A binder for this site on the DUF6705 family protein from Flavobacterium sp. has a mixed surface to deal with. Aromatic rings lie among acidic and basic side chains, beside stretches of backbone that can make hydrogen bonds. The problem is to cover the oily parts without leaving polar groups buried and unpaired.

The target: MKKINIILVFLLSLSCYSQTISIEQIIDIEDSGGQEIQGAYYKDVNNLLDPFIGTYIFNNGDKYFKIVLEKRIHSSLNGFCYSDTMIAEYQYIVNGIEKTNTLNKLTINYSDARFHTIDGDLLYTGKVNGCYDCDVTEKRLRMGIFDNYSKAGGDIIIRRIIVGGQPAIELNLNWNTRIHREGTPLPLQPELKGGDYIMIKE

The starting minibinder, 77 residues long: MTLNLGGDAVEVDVDELIERVREALRSGNLAGVRFPSQPLSALLIPDEDEVVALISPGDRPRAHGRASVILPRSEVE

Backbone model:
Amino acid sequence: MKKINIILVFLLSLSCYSQTISIEQIIDIEDSGGQEIQGAYYKDVNNLLDPFIGTYIFNNGDKYFKIVLEKRIHSSLNGFCYSDTMIAEYQYIVNGIEKTNTLNKLTINYSDARFHTIDGDLLYTGKVNGCYDCDVTEKRLRMGIFDNYSKAGGDIIIRRIIVGGQPAIELNLNWNTRIHREGTPLPLQPELKGGDYIMIKE
Amino acid sequence: MTLNLGGDAVEVDVDELIERVREALRSGNLAGVRFPSQPLSALLIPDEDEVVALISPGDRPRAHGRASVILPRSEVE
Repeated sequence: MKKINIILVFLLSLSCYSQTISIEQIIDIEDSGGQEIQGAYYKDVNNLLDPFIGTYIFNNGDKYFKIVLEKRIHSSLNGFCYSDTMIAEYQYIVNGIEKTNTLNKLTINYSDARFHTIDGDLLYTGKVNGCYDCDVTEKRLRMGIFDNYSKAGGDIIIRRIIVGGQPAIELNLNWNTRIHREGTPLPLQPELKGGDYIMIKE
Repeated sequence: MTLNLGGDAVEVDVDELIERVREALRSGNLAGVRFPSQPLSALLIPDEDEVVALISPGDRPRAHGRASVILPRSEVE
């Protein structure tokens, strides 16, 4: 009798404690449009980012471009909200001379994944944004890039494809317009050129 | 100032940008740049002579762009 009552009081106190735990608002990243909601977690509920994870290589004999894509979970956007996101780092070599290598940043755990060279979580579905031959359910990934050499920002769109029976990606790179304020140096150009790259999964 | 963010034209008030960058540099919060009058955010990458403001739509980076504004440190410090 008394031992049962003590257990019941203890269980009630645990219930009261659990009621103080706030519940994070979870939003499917596929449904995220418009203004971000403070305190929300934009979650990759269906693991739609996961098929893009991997190492991909373009090699045309004189140019070598290696990109490594990794997923980050619950990345903080400066404490405003949180997101699952893809990040990437890359190596670019021209005629045996390394022009860019950011691969060492893969070992850094940024609280805000935007400090990676490449990051993003925007999924296109179907025949939008110029994909005339995409299936209606096909997903493409859009990410942003920053080139520290030229200080250019850009956009990357990745489509998963098969080349000679091998998994691959078509990577489109587009460098955005840069604006230089008076008193800054003349702009350097990115060494990695914009355009389309067919990259074989390693 | 007009930026191209993945094909979308976005207007940015230069004076507001400079003031937000100054505030962020003073506080050391390089990822917390917001524009009160617009759904824009910025990430700051300081270098020796300049600060790069990477501007994105909204408060979360969207995969459709990073536009860069390159500011001399003398303008923002």

All structures and binding effects here are computed rather than measured, and could be mistaken. Each set of replacements is made in the working design, the best so far, which at first is the starting sequence.

L43F+I70D in the binder: predicted to be a far poorer binder than the working design. F43 still rests on target R114 and F115. I70 lies against target K151, H180 and T184, whereas aspartate keeps only T184 of these and loses a backbone hydrogen bond to R181. A new salt bridge to target R178 apparently cannot compensate, though F43 may share the blame. Neither replacement is kept.

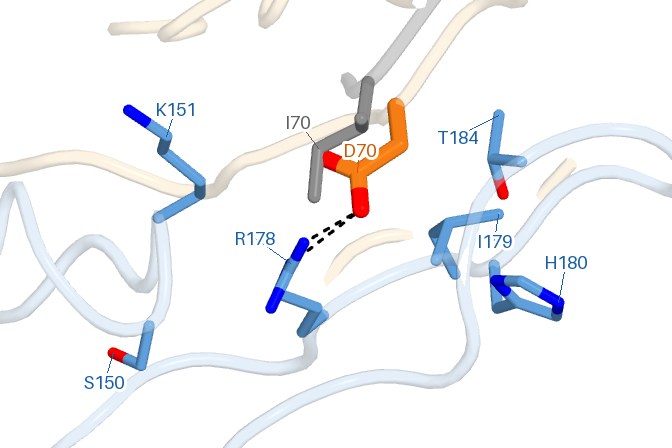
I70D near target K151, R178, H180 and T184, with the old side chain gray, the new one orange and target residues blue. Throughout, dashed lines are the polar contacts of just the one model drawn; only those that persist from model to model count as bonds in the text.

Next to the working design, the L43I+S68T variant is predicted to bind the target better. I43 keeps leucine's partners. T68 preserves serine's hydrogen bonds to the backbone of target K151 and I179, and now also touches F146. Threonine's extra methyl group plausibly covers some of that ring while its hydroxyl does the same job as before, but either replacement could be helping. Both enter the working design.

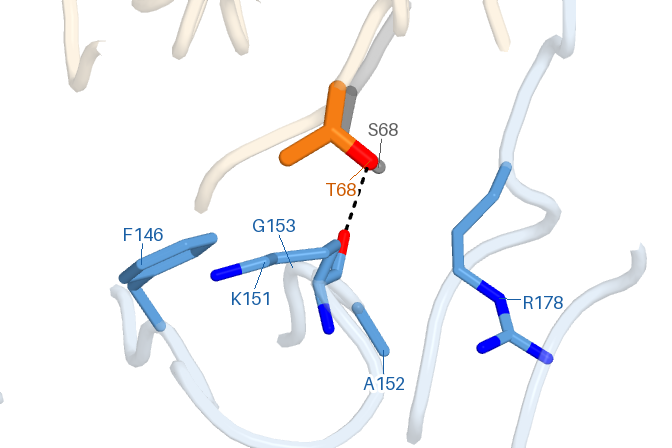
S68T with target F146, K151 and G153.

V14Q+T68W+I70K: predicted binding deteriorates sharply versus the working design, which stays as it is. No reliable pose emerges, so the new contacts are unknown. V14 only grazes the target, making the other positions likelier causes. Tryptophan may be too large for threonine's place, and lysine would bring a positive charge near target K151.

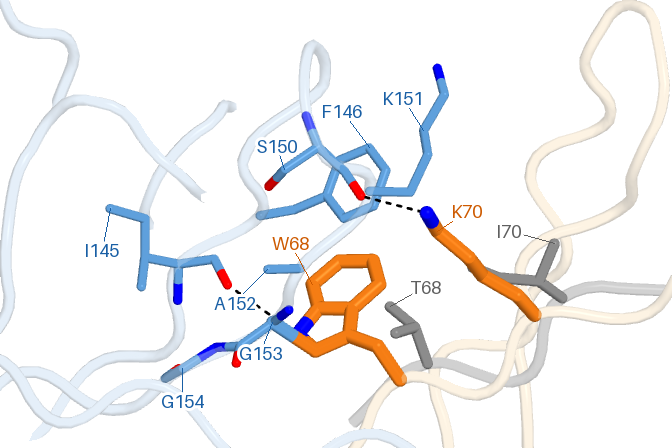
T68W+I70K with target I145, F146 and K151.

L54E+R60K in the binder: expected to bind far more weakly than the working design, so the pair is dropped. Beforehand, L54 leans on target F146, and R60 on target S32 and Y42. The variant cannot be placed with confidence, but a carboxylate would seem a poor substitute for leucine against a nonpolar ring.

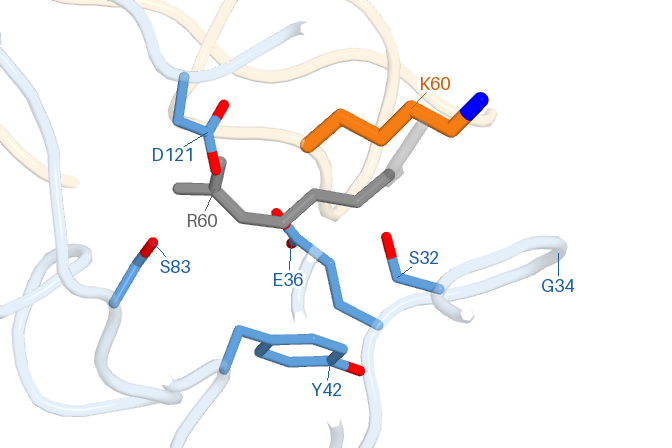
R60K, with the variant laid onto the earlier design's pose, near target S32, E36 and Y42.

Next to the working design, the I18Q+G65N variant is modelled as binding far worse, and is set aside. Position 18 skims target R181 either way. The backbone of G65 hydrogen bonds to target D155, while N65 finds no lasting contact, and the binder's G6 loses its bond to D155 too. The loop may need glycine's flexibility, or glutamine may unsettle the binder's helix.

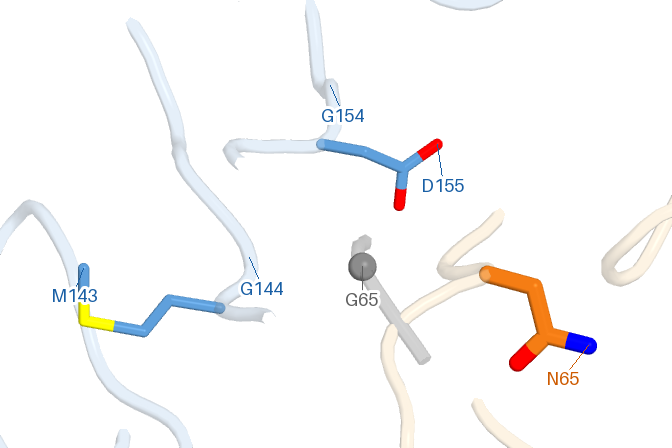
G65N with target M143, G144, G154 and D155.

D47N+R60Q: computed binding deteriorates versus the working design, and neither replacement stays. D47 forms a salt bridge with target K151, which neutral asparagine hardly reaches. Q60 trades arginine's contacts with target S32 and Y42 for a backbone hydrogen bond to E36. Losing the charge pair is a plausible cost, though it is not tested alone.

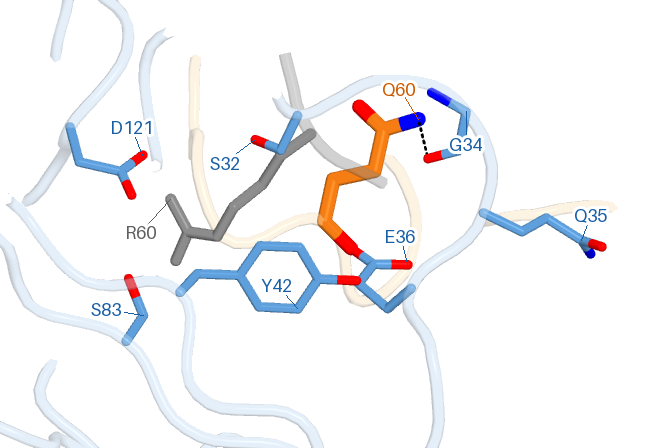
R60Q with target S32, E36 and Y42.

A42L+E50D+V52A in the binder: predicted to be a much poorer binder than the working design, which is retained. Position 42 loses a faint touch on target R114, and position 50 remains marginal. V52 reaches both target F146 and K151, but alanine reaches only F146. These modest contact changes do not fully explain so large a drop.

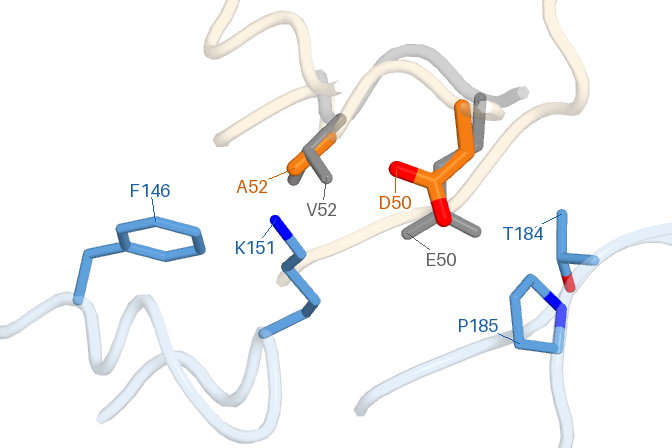
V52A+E50D with target F146, K151, T184 and P185.

Next to the working design, the L3F+T68E variant is expected to bind far worse, and is discarded. F3 loses leucine's contact with target I179. E68 leaves target F146, K151 and I179 for A152, G153 and N176, and the binder's I70 also loses its backbone bond to I179. The pairing between binder and target strands appears to be coming apart.

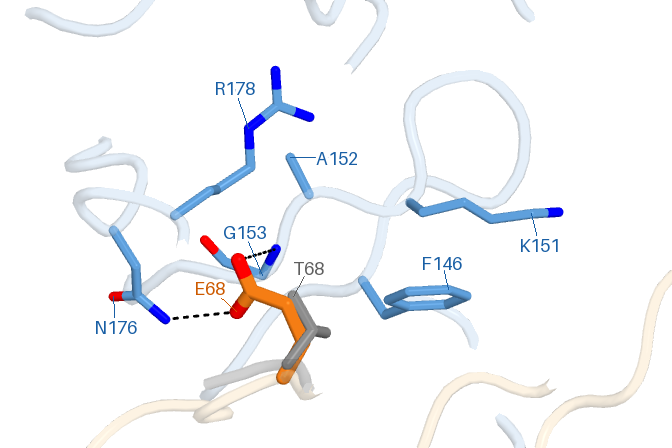
T68E with target F146, A152, G153 and N176.

F35L+E50Y+V52T: predicted binding improves over the working design. Position 35 has no stable target contact before or after. Where E50 only brushes the surface, tyrosine settles against target K151 and P185, whose hydrocarbon portions suit an aromatic ring. T52 keeps target F146 and gives up K151, as alanine does, so Y50 may be making up the difference. All three replacements are carried forward.

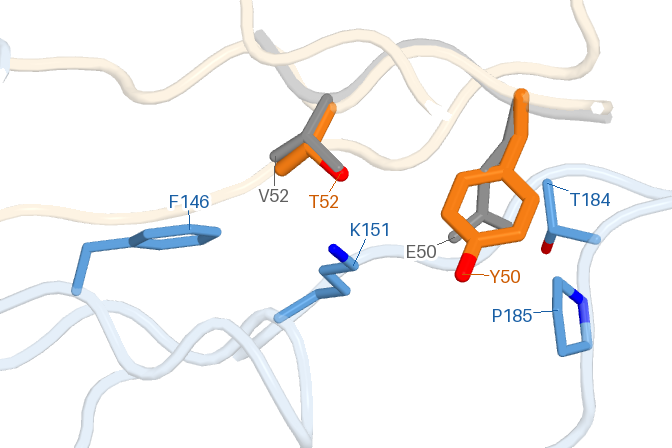
E50Y+V52T with target F146, K151 and P185.

L5I+A63S in the binder: modelled as a better binder than the working design. Position 5 stays at the fringe of the interface. A63 scarcely meets target L122, whereas serine hydrogen bonds to target R142. A small hydroxyl suits that polar neighbour and may explain the gain, although isoleucine's share cannot be separated out. Both replacements are adopted.

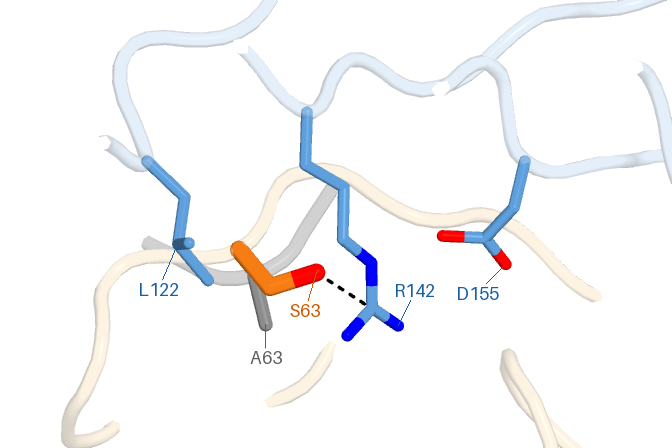
A63S with target L122, R142 and D155.

Next to the working design, the R60M+G65R variant is predicted to bind worse, and is not kept. R60 lies along target S32, G33 and G34, while methionine sits on E36 and F80 instead. R65 reaches target D155 but also brings its positive charge close to target R142. That repulsion may contribute, as may the lost salt bridge between binder R34 and target E36.

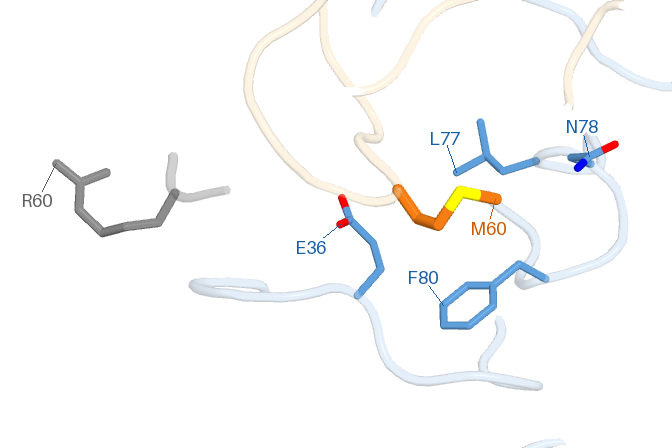
R60M, with the old binder laid onto the new pose, near target E36, L77 and F80.

G6R+D59H: computed binding holds roughly steady versus the working design, which remains unchanged. R6 gains a salt bridge to target D155 and hydrogen bonds to N172, but approaches the like charge of R142. H59, unlike the peripheral aspartate, bonds to the backbone of target E36, while binder R60 loses its bond to target G34. Gains and costs seem to cancel.

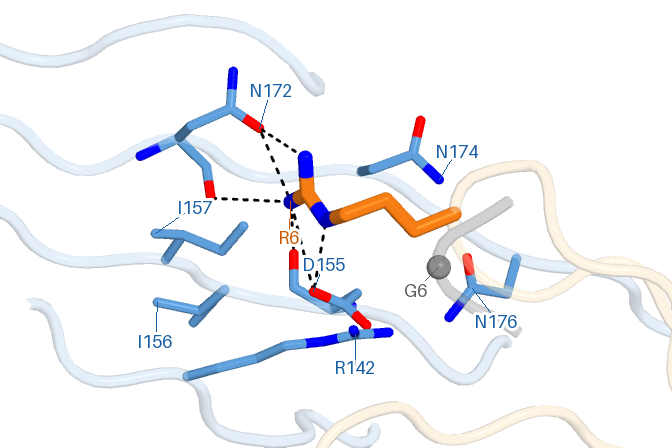
G6R with target R142, D155 and N172.

I5D+L30H+L71I in the binder: expected to be a far poorer binder than the working design, so none of these stays. I71 still meets target R181, but H30 loses leucine's contact with target F115, and D5 gives up isoleucine's faint contacts. Nearby, binder L3 and N4 let go of target T177, suggesting that a charge at position 5 disturbs the first strand.

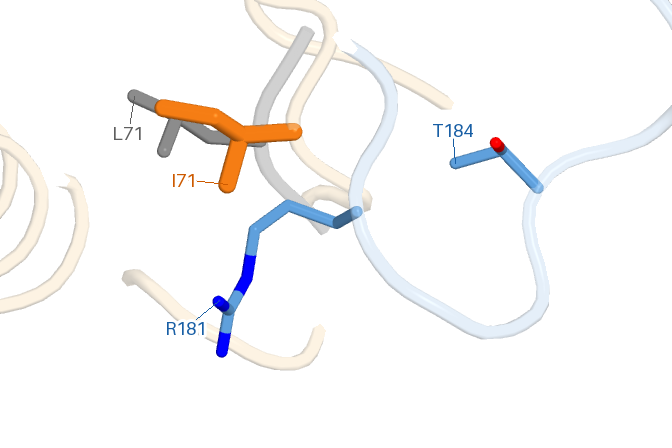
L71I with target R181 and T184.

Next to the working design, the I5N+P36W+L54W variant is modelled as binding much worse, and is dropped. I5 and P36 are marginal contacts, while L54 rests on target F146. Tryptophan might crowd that ring, but without a trustworthy pose the cause remains open.

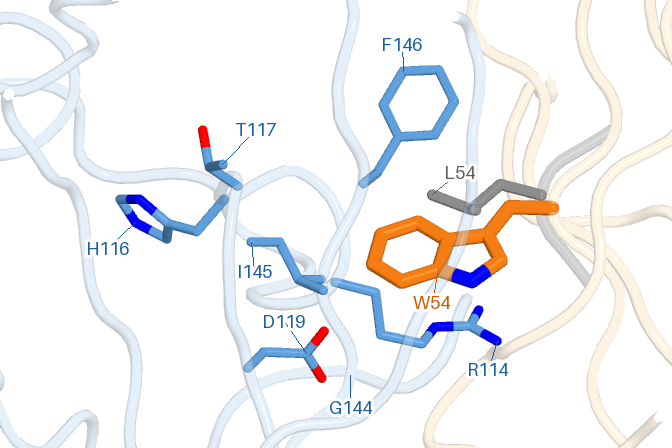
L54W with target D119, I145 and F146.

M1L+T68H: predicted binding deteriorates steeply versus the working design, and the pair is rejected. M1 lies on target I179, and T68 fits between target F146 and nearby backbone. The variant has no dependable pose, but histidine, like tryptophan and glutamate, may simply be too big for position 68.

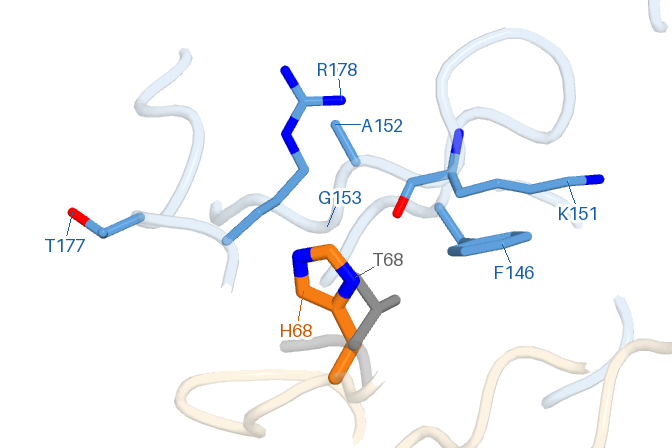
T68H with target F146, K151 and T177.

The best design overall carries L5I+F35L+L43I+E50Y+V52T+A63S+S68T. It is predicted to bind far better than the start, with a confidently modelled interface.

Its sequence: MTLNIGGDAVEVDVDELIERVREALRSGNLAGVRLPSQPLSAILIPDEDYVTALISPGDRPRSHGRATVILPRSEVE

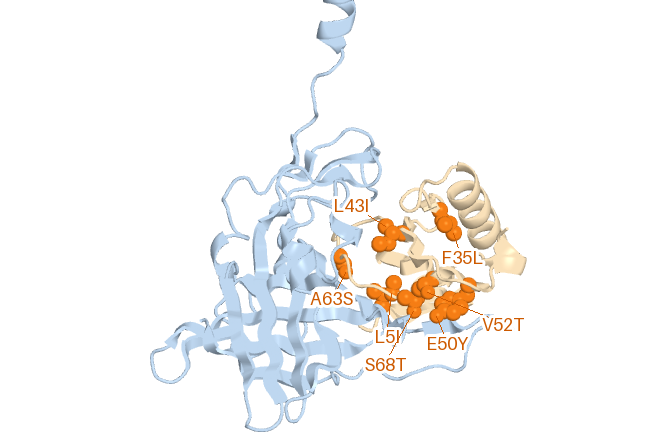
The final complex, with the target pale blue, the binder pale orange and side chains that differ from the start as orange spheres.

The predictions favor a binder that pairs its backbone with target T177, I179 and R181, using a small hydroxyl side chain, threonine, at binder position 68 and an uncharged isoleucine at 70. They favor moderately sized side chains on the target's rings: binder L30 and I43 on F115, and binder I45, T52 and L54 on F146. Around these, binder Y50 covers target K151 and P185, binder S63 bonds to target R142, and binder D47 and R66 pair with target K151 and D119 respectively.

Because the replacements come in groups, each single preference is an inference. With that caution, the predictions argue against bulk at binder position 68, charge at 70, a large or acidic residue at 54, polar residues at 5, and giving up G65 or R60. New positive charge near target R142 brings no predicted gain.